The target was the sugar ABC transporter ATPase from Aquimarina, possibly a single domain of it.

Target sequence: MSDTYISIVPTKIEKGKAAMLAEKFKSKLITDKIISKDCTPSENVASILVNNDDKFKSLENNKLEIVTNRKVFENGGNGLVEITCSKCDFDIIESNWMDAVEEWYYDSGKDDFRCPNCSNQTSITEYLFNPQWGFSELGFTFWNWPEFTEKFVSEIENLLGSKVGIVYGRI

Starting minibinder sequence: SIIISKSPKSYRFQLAVLIEPVEDLIAQAERRGDEEALRELREQLAILQGYHDAMSAGLAGLLDPEEVRAALKRAAAVVERLRQ

Computed backbone of the complex, before any changes:
Amino acid sequence: MSDTYISIVPTKIEKGKAAMLAEKFKSKLITDKIISKDCTPSENVASILVNNDDKFKSLENNKLEIVTNRKVFENGGNGLVEITCSKCDFDIIESNWMDAVEEWYYDSGKDDFRCPNCSNQTSITEYLFNPQWGFSELGFTFWNWPEFTEKFVSEIENLLGSKVGIVYGRI
Amino acid sequence: SIIISKSPKSYRFQLAVLIEPVEDLIAQAERRGDEEALRELREQLAILQGYHDAMSAGLAGLLDPEEVRAALKRAAAVVERLRQ
């Protein structure tokens, strides 16, 4: 029995605001009765799900986990299809790109990665990961939840003042 | 398949990432009472945590990178088998 998760990860947040945004997010979901105070799904949860179904409420592990520390939101250690340069679309999957991820994760200031094709040098976080990853100090991980509607995702983007990445994972 | 890079420069990150599914599988094994899986997973967790702690304490130079890579591979194989 594998656990799965969906992480909603804002792509840009103002430094020092993770805790405030996390509380804003949690309060909205409680007010809308999507979650209870203990971060488990509540009576209106089906309304934000593509399948419009709340049967997952009976699972033992179905909590929202709120992350307010620096984290790489990834797919559970599962393989990537590609990582492409935002300037030239060159796939860097065969490179030592993970070294730059290490630098980002530990906040060393040395997370730049030079594209071997076009020489563009940017943070590894500006490369396009497929499947999607998230690099942030804030994220919302929904354990064993079904997929969210686009309407819900848009509402969360408006609430947080940031575009979000949707990161799917499996353990 | 779990990604394991050949480059030692990212081993601390790789250890941190792999610990999460190991811990989740431990919680699953506890719920179903699978003592054999628990013993195996706890052994892997102790090894991964030990390397991660040593690297976080600045002691990476005292570690054999081939042994760390082998530990990552062993733990990944256990995770792959048990999450089926």
């Amino acid at each position: 029995m594998s656990d799965t998760y969906i992480s909603i990860v804002p792509t840009k947040i103002e430094k020092g605001k993770a805790a405030m945004l996390a509380e804003k997010f949690k309060s909205k979901l409680i007010t809308d009765k999507i979650i209870s105070k203990d971060c488990t799904p509540s009576e209106n949860v089906a309304s934000i799900l593509v399948n419009n179904d709340d049967k997952f409420k009976s699972l033992e592990n179905n909590k929202l986990e709120i992350v307010t520390n620096r984290k790489v939101f990834e797919n559970g250690g599962n393989g990537l299809v590609e990582i492409t340069c935002s300037k030239c679309d060159f796939d860097i999957i065969e490179s030592n790109w993970m070294d730059a991820v290490e630098e980002w994760y530990y906040d060393s200031g040395k997370d730049d990665f030079r594209c071997p094709n076009c020489s563009n040098q940017t943070s590894i976080t500006e490369y396009l990961f497929n499947p999607q990853w998230g690099f942030s100090e804030l994220g919302f991980t929904f354990w064993n939840w079904p997929e969210f509607t686009e309407k819900f995702v848009s509402e969360i983007e408006n609430l947080l003042g940031s575009k979000v990445g949707i990161v799917y994972g499996r353990i | 398949s779990i990604i394991i890079s050949k480059s030692p420069k990212s081993y601390r990150f790789q250890l941190a990432v792999l610990i999460e599914p190991v811990e989740d599988l431990i919680a699953q094994a506890e719920r179903r009472g699978d003592e054999e899986a628990l013993r195996e997973l706890r052994e892997q967790l102790a090894i991964l945590q030990g390397y991660h702690d040593a690297m976080s304490a600045g002691l990476a130079g005292l570690l054999d990178p081939e042994e760390v890579r082998a530990a990552l591979k062993r733990a990944a194989a256990v995770v792959e088998r048990l999450r089926q």

All structures and binding outcomes described here were predicted by computation, and none was measured.

## Design 1: I2L and K9M

The variant carrying I2L and K9M showed far poorer predicted binding than the starting design. In the binder's N-terminal loop, Ile2 had rested against target Gly77, and Lys9 against target Asp99. The variant could not be placed reliably on the target. Losing a positive charge beside an aspartate may have mattered, but the two effects could not be separated, and the starting design remained the running best.

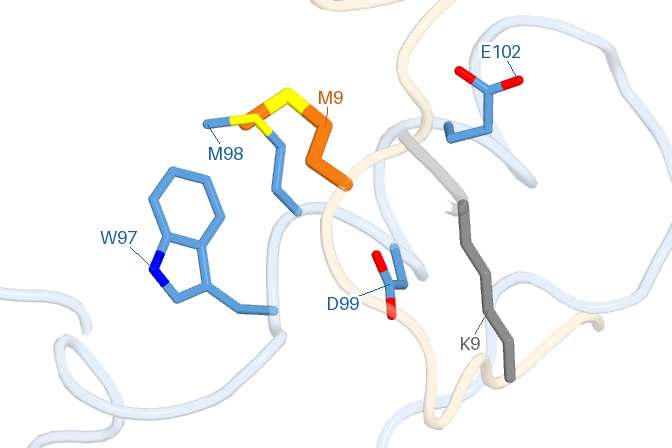
K9M laid onto the earlier pose near target Met98, Asp99 and Glu102, with the old side chain gray, the new one orange and target residues blue. Throughout, dashed lines are the polar contacts of just the one model drawn; the text follows the consensus of the predictions, so the two can differ.

## Design 2: R12F

With R12F introduced, the predicted affinity fell sharply. Arg12, in the binder's first helix, had formed a salt bridge with target Glu102 and had both hydrogen-bonded to and packed against target Tyr106. Phenylalanine offers a packing surface but no charge or side-chain hydrogen bonds, which may explain why no dependable pose emerged. The edit was dropped.

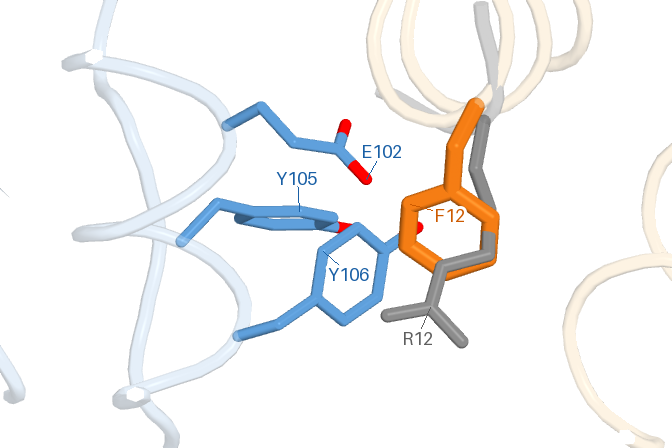
R12F laid onto the earlier pose beside target Glu102, Tyr105 and Tyr106.

## Design 3: D24G and R83Y

The computed effect of D24G and R83Y was strongly negative. Binder Asp24, in the first helix, had touched target Ile171 while lying near the like charge of target Asp3. Binder Arg83, in the third helix, had hydrogen-bonded with target Ser2, Asn78 and the Arg170 backbone. The variant's placement was uncertain. Glycine may have loosened the helix, or tyrosine may have failed to replace the arginine's bonds, and neither edit was kept.

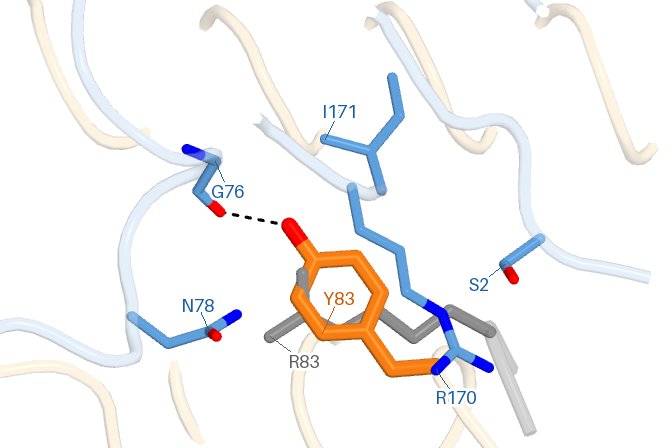
R83Y with target Ser2, Asn78, Arg170 and Ile171.

## Design 4: S10A

With S10A, the binder was predicted to grip the target much less well. Binder Ser10 had lain against target Met98, just ahead of the first helix. Alanine might have been expected to suit a methionine neighbor, yet no convincing complex was obtained. The contacts did not explain this loss, and serine was retained.

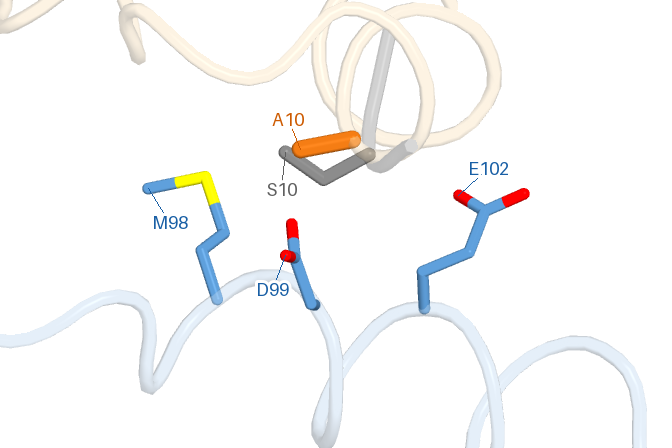
S10A laid onto the earlier pose near target Met98, Asp99 and Glu102.

## Design 5: S7N and E20M

With S7N and E20M in place, predicted binding dropped steeply. Ser7, in the binder's opening loop, had hydrogen-bonded to target Asp99, and Glu20, in its first helix, had formed a salt bridge with target Lys71. Asparagine changes the reach of the hydrogen-bonding group, while methionine cannot pair with a charge. Either could have accounted for the lack of a reliable pose, and both were discarded.

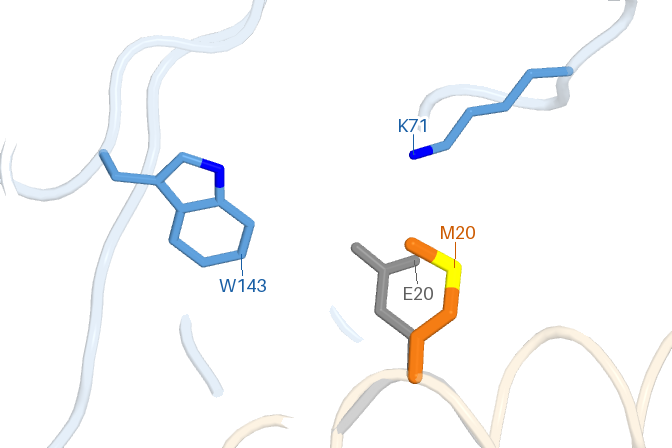
E20M laid onto the earlier pose beside target Lys71 and Trp143.

## Design 6: R12E

R12E was a large predicted regression from the running best. It put a negative charge where binder Arg12 had paired with target Glu102, and the complex could no longer be modelled with confidence. Repulsion was plausible, but uncharged phenylalanine had also fared badly, so the loss of arginine's own interactions was the likelier common cause. Arginine stayed.

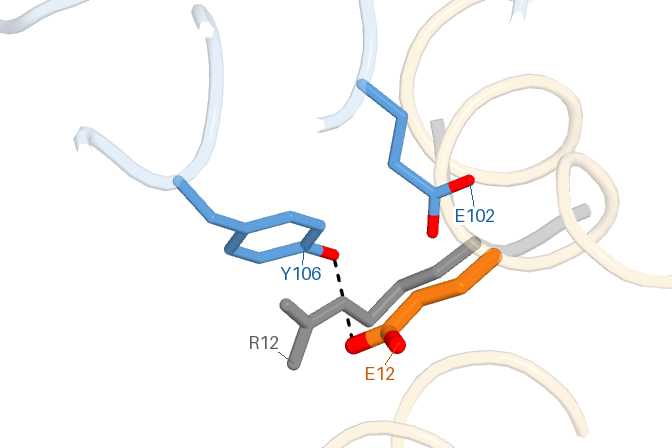
R12E with target Glu102 and Tyr106.

## Design 7: R12H and E20L

The R12H and E20L variant showed much weaker predicted binding and had no trustworthy pose. Histidine is shorter than binder Arg12 and mostly uncharged, making it an unlikely partner for target Glu102. Leucine at binder position 20 could not keep the salt bridge to target Lys71. Their separate costs were unknown, and neither was carried forward.

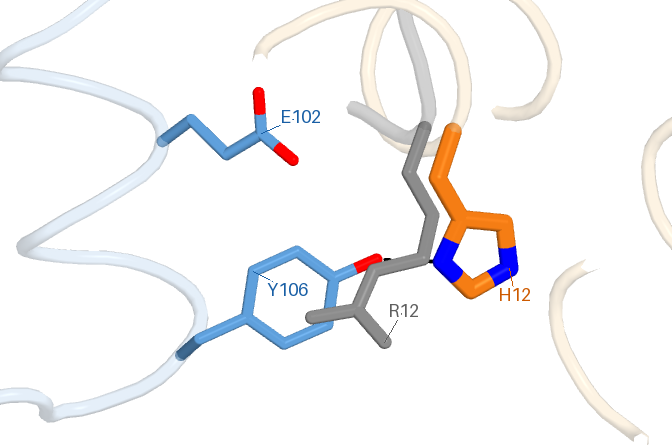
R12H with target Glu102 and Tyr106.

## Design 8: Q28R

With Q28R introduced, the predicted affinity rose greatly. Gln28, in the binder's first helix, had hydrogen-bonded to target Asp3. Arginine formed a salt bridge with that aspartate, packed against target Ser2 and hydrogen-bonded to the backbones of target Met1 and Ile171. Its length and branched, charged tip apparently suited a site where the two ends of the target chain met.

The surrounding contacts shifted too. Binder Arg32 gained a salt bridge with target Glu60, binder Arg31 reached target Asn61, and binder Asp24 no longer lay close to the like charge of target Asp3. This design became the running best.

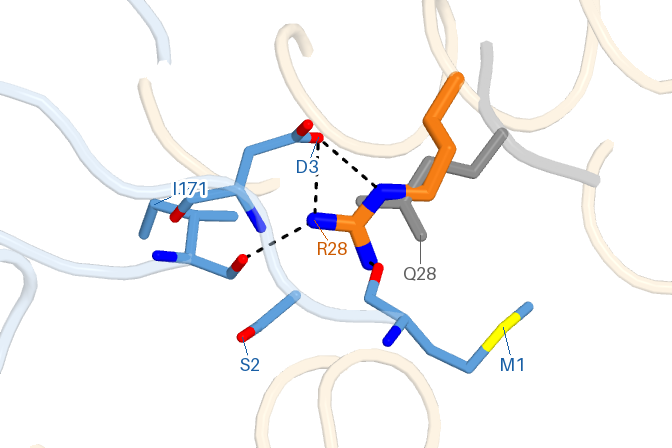
Q28R with target Met1, Ser2, Asp3 and Ile171.

## Design 9: R12K and D24A

The predicted effect of R12K and D24A on binding was negative. In the running best, binder Arg12 lay against target Tyr106 and made a backbone hydrogen bond to it, but no longer bridged to target Glu102. Lysine kept only the packing. At binder position 24, aspartate had touched target Trp143, whereas alanine touched target Ile171. Either change might have been responsible, and both were set aside.

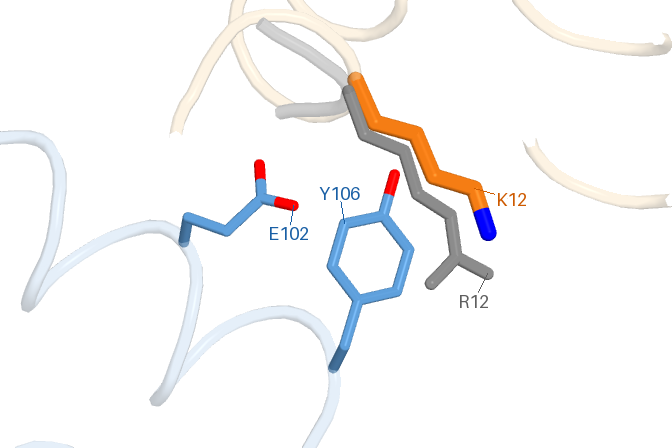
R12K with target Glu102 and Tyr106.

## Design 10: R31T

With R31T, the modelled grip on the target was far worse. Arg31, in the binder's first helix, had formed a salt bridge with target Asp3 and rested on target Asn61. The short, neutral threonine only packed against target Glu60. Contacts also disappeared along the helix, between binder Arg12, Val17 and Leu25 and target Tyr106 (the backbone hydrogen bond), Glu74 and Ile171, respectively. This suggested that the whole helix sat less well, and the edit was rejected.

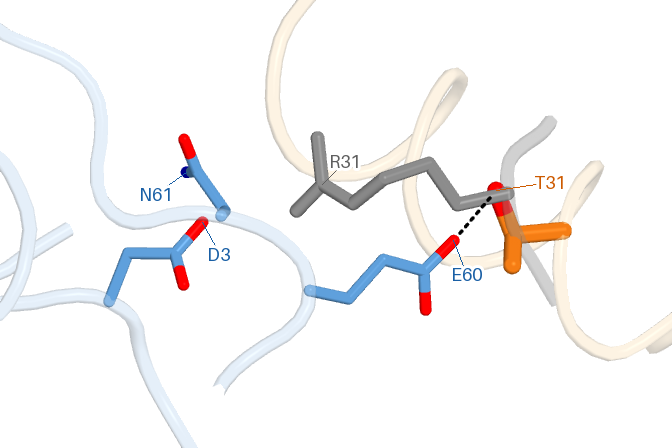
R31T with target Asp3, Glu60 and Asn61.

## Design 11: V17W and Q84N

With V17W and Q84N in place, predicted binding stayed about level. Val17, in the binder's first helix, had packed against target Glu74. Tryptophan added a hydrogen bond to that residue and reached target Met98 and Trp133. At the binder's C-terminus, asparagine only grazed target Met1, as glutamine had. Binder Arg83 lost its bond to the target Arg170 backbone, perhaps offsetting any gain, and the running best was unchanged.

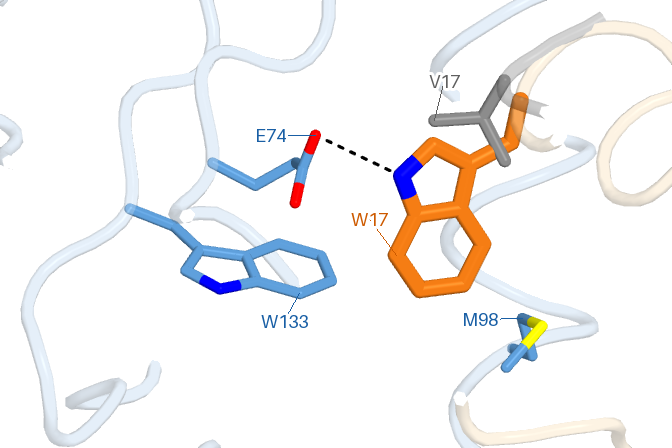
V17W with target Glu74, Met98 and Trp133.

## Design 12: R12K and R28K

R12K with R28K represented a large computed regression from the running best. Binder Lys12 again packed against target Tyr106 without the backbone hydrogen bond. Binder Lys28 bonded to the target Met1 backbone but lost the arginine's contacts with target Ser2, Asp3 and Ile171. Both edits preserved charge, which suggested that arginine's shape and hydrogen bonding mattered at one or both sites. Both arginines were retained.

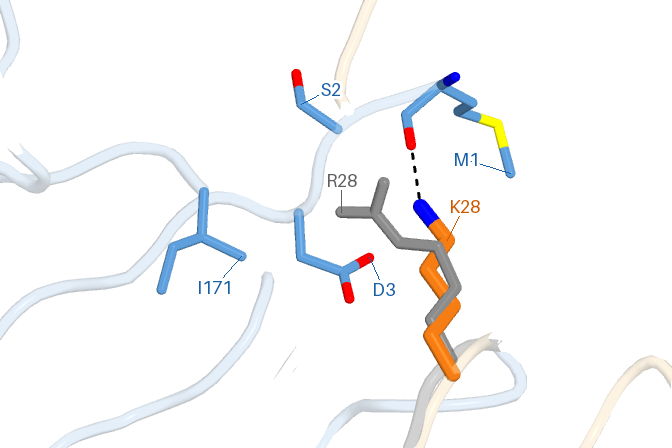
R28K with target Met1, Ser2, Asp3 and Ile171.

## Design 13: D24H

The D24H variant showed essentially unchanged predicted binding. Binder His24 kept the aspartate's contact with target Trp143, hydrogen-bonded to target Asp3 and packed against both it and target Ile171. Meanwhile, binder Arg31 lost its contacts with target Asp3 and Asn61, so gains and losses may have cancelled. The result also implied that those lost contacts did not by themselves explain the cost of R31T. Design 8 remained the running best.

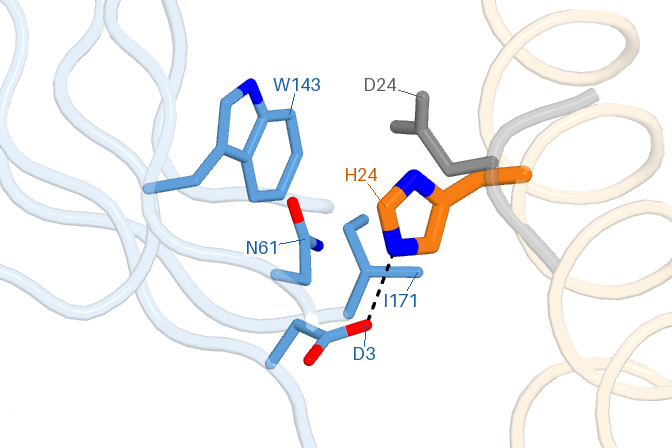
D24H with target Asp3, Asn61, Trp143 and Ile171.

## Design 14: I2V

With I2V introduced, the computed affinity held roughly steady. In the running best, binder Ile2 met target Gly77 through a hydrogen bond between their backbones. Valine kept this bond, probably because it depended little on a slightly shorter side chain. Binder Pro21 lost touch with target Ile171 at no evident cost, and the edit was not adopted.

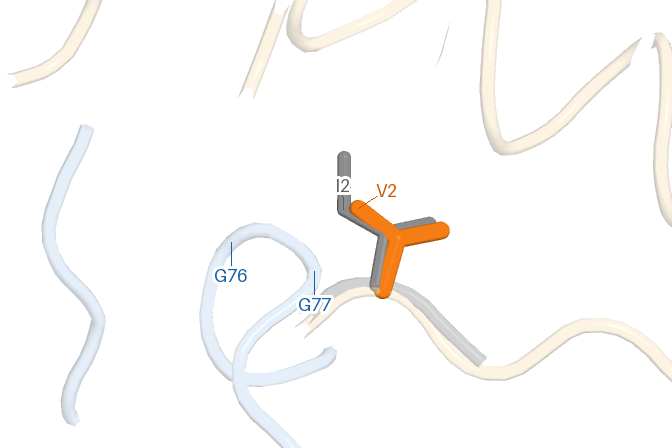
I2V with target Gly76 and Gly77.

## Design 15: E20A

The modelled effect of E20A was strongly negative. Binder Glu20 had paired with target Lys71 while lying near the like charge of target Glu74, whereas alanine made no persistent contact. New packing of binder Ile2 and Ile3 against target Gly77 and Gly79 did not compensate. The salt bridge therefore seemed to outweigh the nearby repulsion, consistent with the designs that had carried methionine or leucine here. Glutamate was kept.

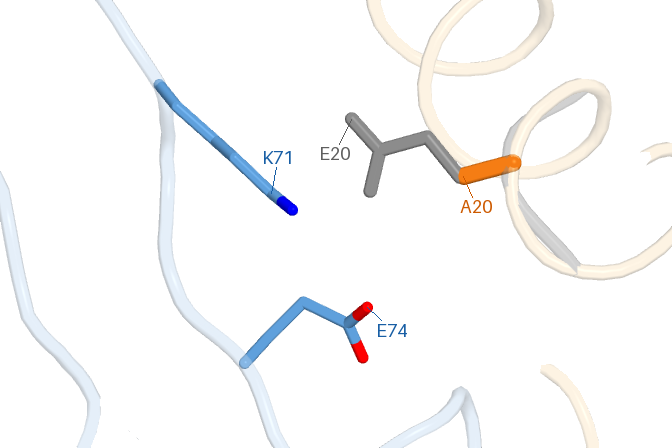
E20A with target Lys71 and Glu74.

## Design 16: S1F and L25E

With S1F and L25E, the binder was predicted to hold the target far less well, and no credible pose was found. Binder Ser1 had only brushed target Gly77 and Gly79, while Leu25, in the binder's first helix, had packed against target Ile171. A bulky ring may have crowded the glycine-rich loop, or a charge may have been ill suited to the isoleucine. Neither edit was taken further.

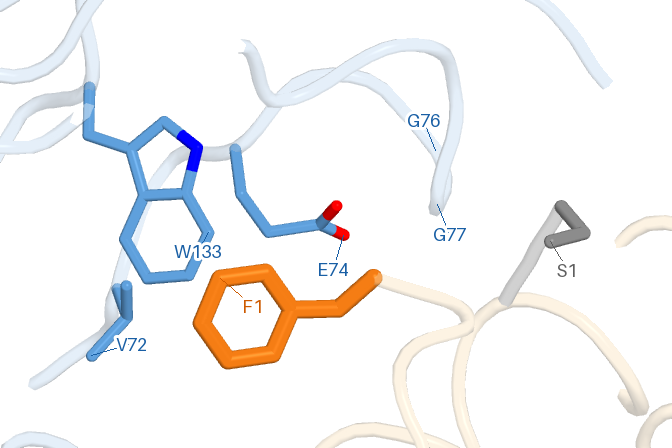
S1F laid onto the earlier pose near target Glu74, Gly76, Gly77 and Trp133.

## Design 17: P21Y and D24H

With P21Y and D24H in place, predicted binding rose. Pro21, in the binder's first helix, had touched only target Ile171. Tyrosine kept that contact, extended across target Glu74, Gly76 and Gly77, and hydrogen-bonded to Glu74 and the Gly77 backbone. Binder His24 again engaged target Asp3, Trp143 and Ile171, while binder Arg31 lost its salt bridge to Asp3.

Because D24H alone had been neutral, the gain was attributable to P21Y, at least in the presence of histidine. The ring probably suited the exposed backbone of the glycines, and removing proline may also have favored the helix. Both edits were kept.

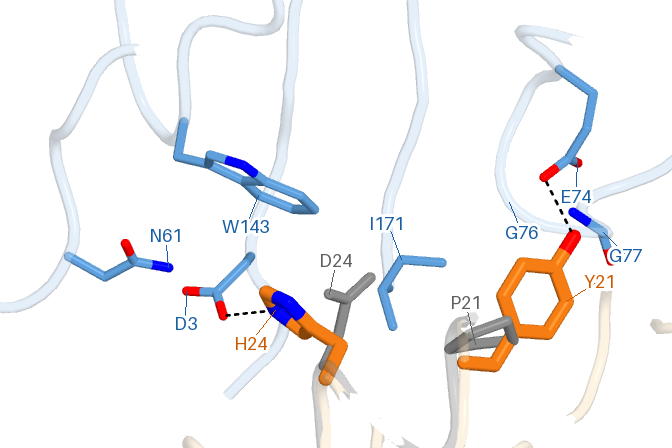
P21Y and D24H with target Asp3, Glu74, Gly76, Gly77, Trp143 and Ile171.

## The final design and the target's preferences

Design 17 was the best overall. It combined Q28R, P21Y and D24H, had a confidently modelled interface and was predicted to bind far better than the starting design.

Final sequence: SIIISKSPKSYRFQLAVLIEYVEHLIARAERRGDEEALRELREQLAILQGYHDAMSAGLAGLLDPEEVRAALKRAAAVVERLRQ

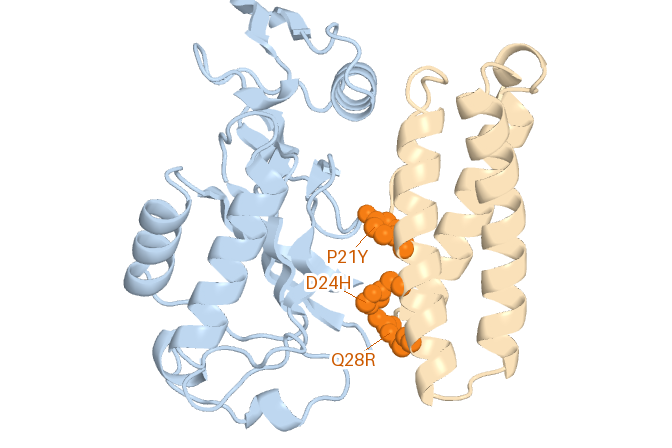
The final complex, with the target pale blue, the binder pale orange and the side chains that differ from the start shown as orange spheres.

The predictions favored a binder whose first helix carried most of the interface, using side chains that both packed and made polar bonds. They supported arginine at position 28 for target Asp3 and the chain ends, and tyrosine at 21 for target Glu74 and the glycine loop. They also favored retaining Glu20 opposite target Lys71, Arg12 against target Tyr106, Ser10 beside target Met98, and Arg31 near target Asn61. Binder Phe13 lay among target Val72, Met98, Val101, Glu102 and Tyr105, and binder Arg83 bonded around target Asn78 and Arg170, but the former was never edited and the latter never alone.

Histidine at binder position 24 and valine at 2 were tolerated, as was tryptophan at 17 alongside Q84N, although extra contacts did not guarantee better predicted binding. The predictions argued against removing the acid at 20, shortening Arg31 to threonine, exchanging Ser10 for alanine or replacing Arg12. Even lysine, tested at 12 and 28 only in paired edits, appeared to be a poor substitute for arginine.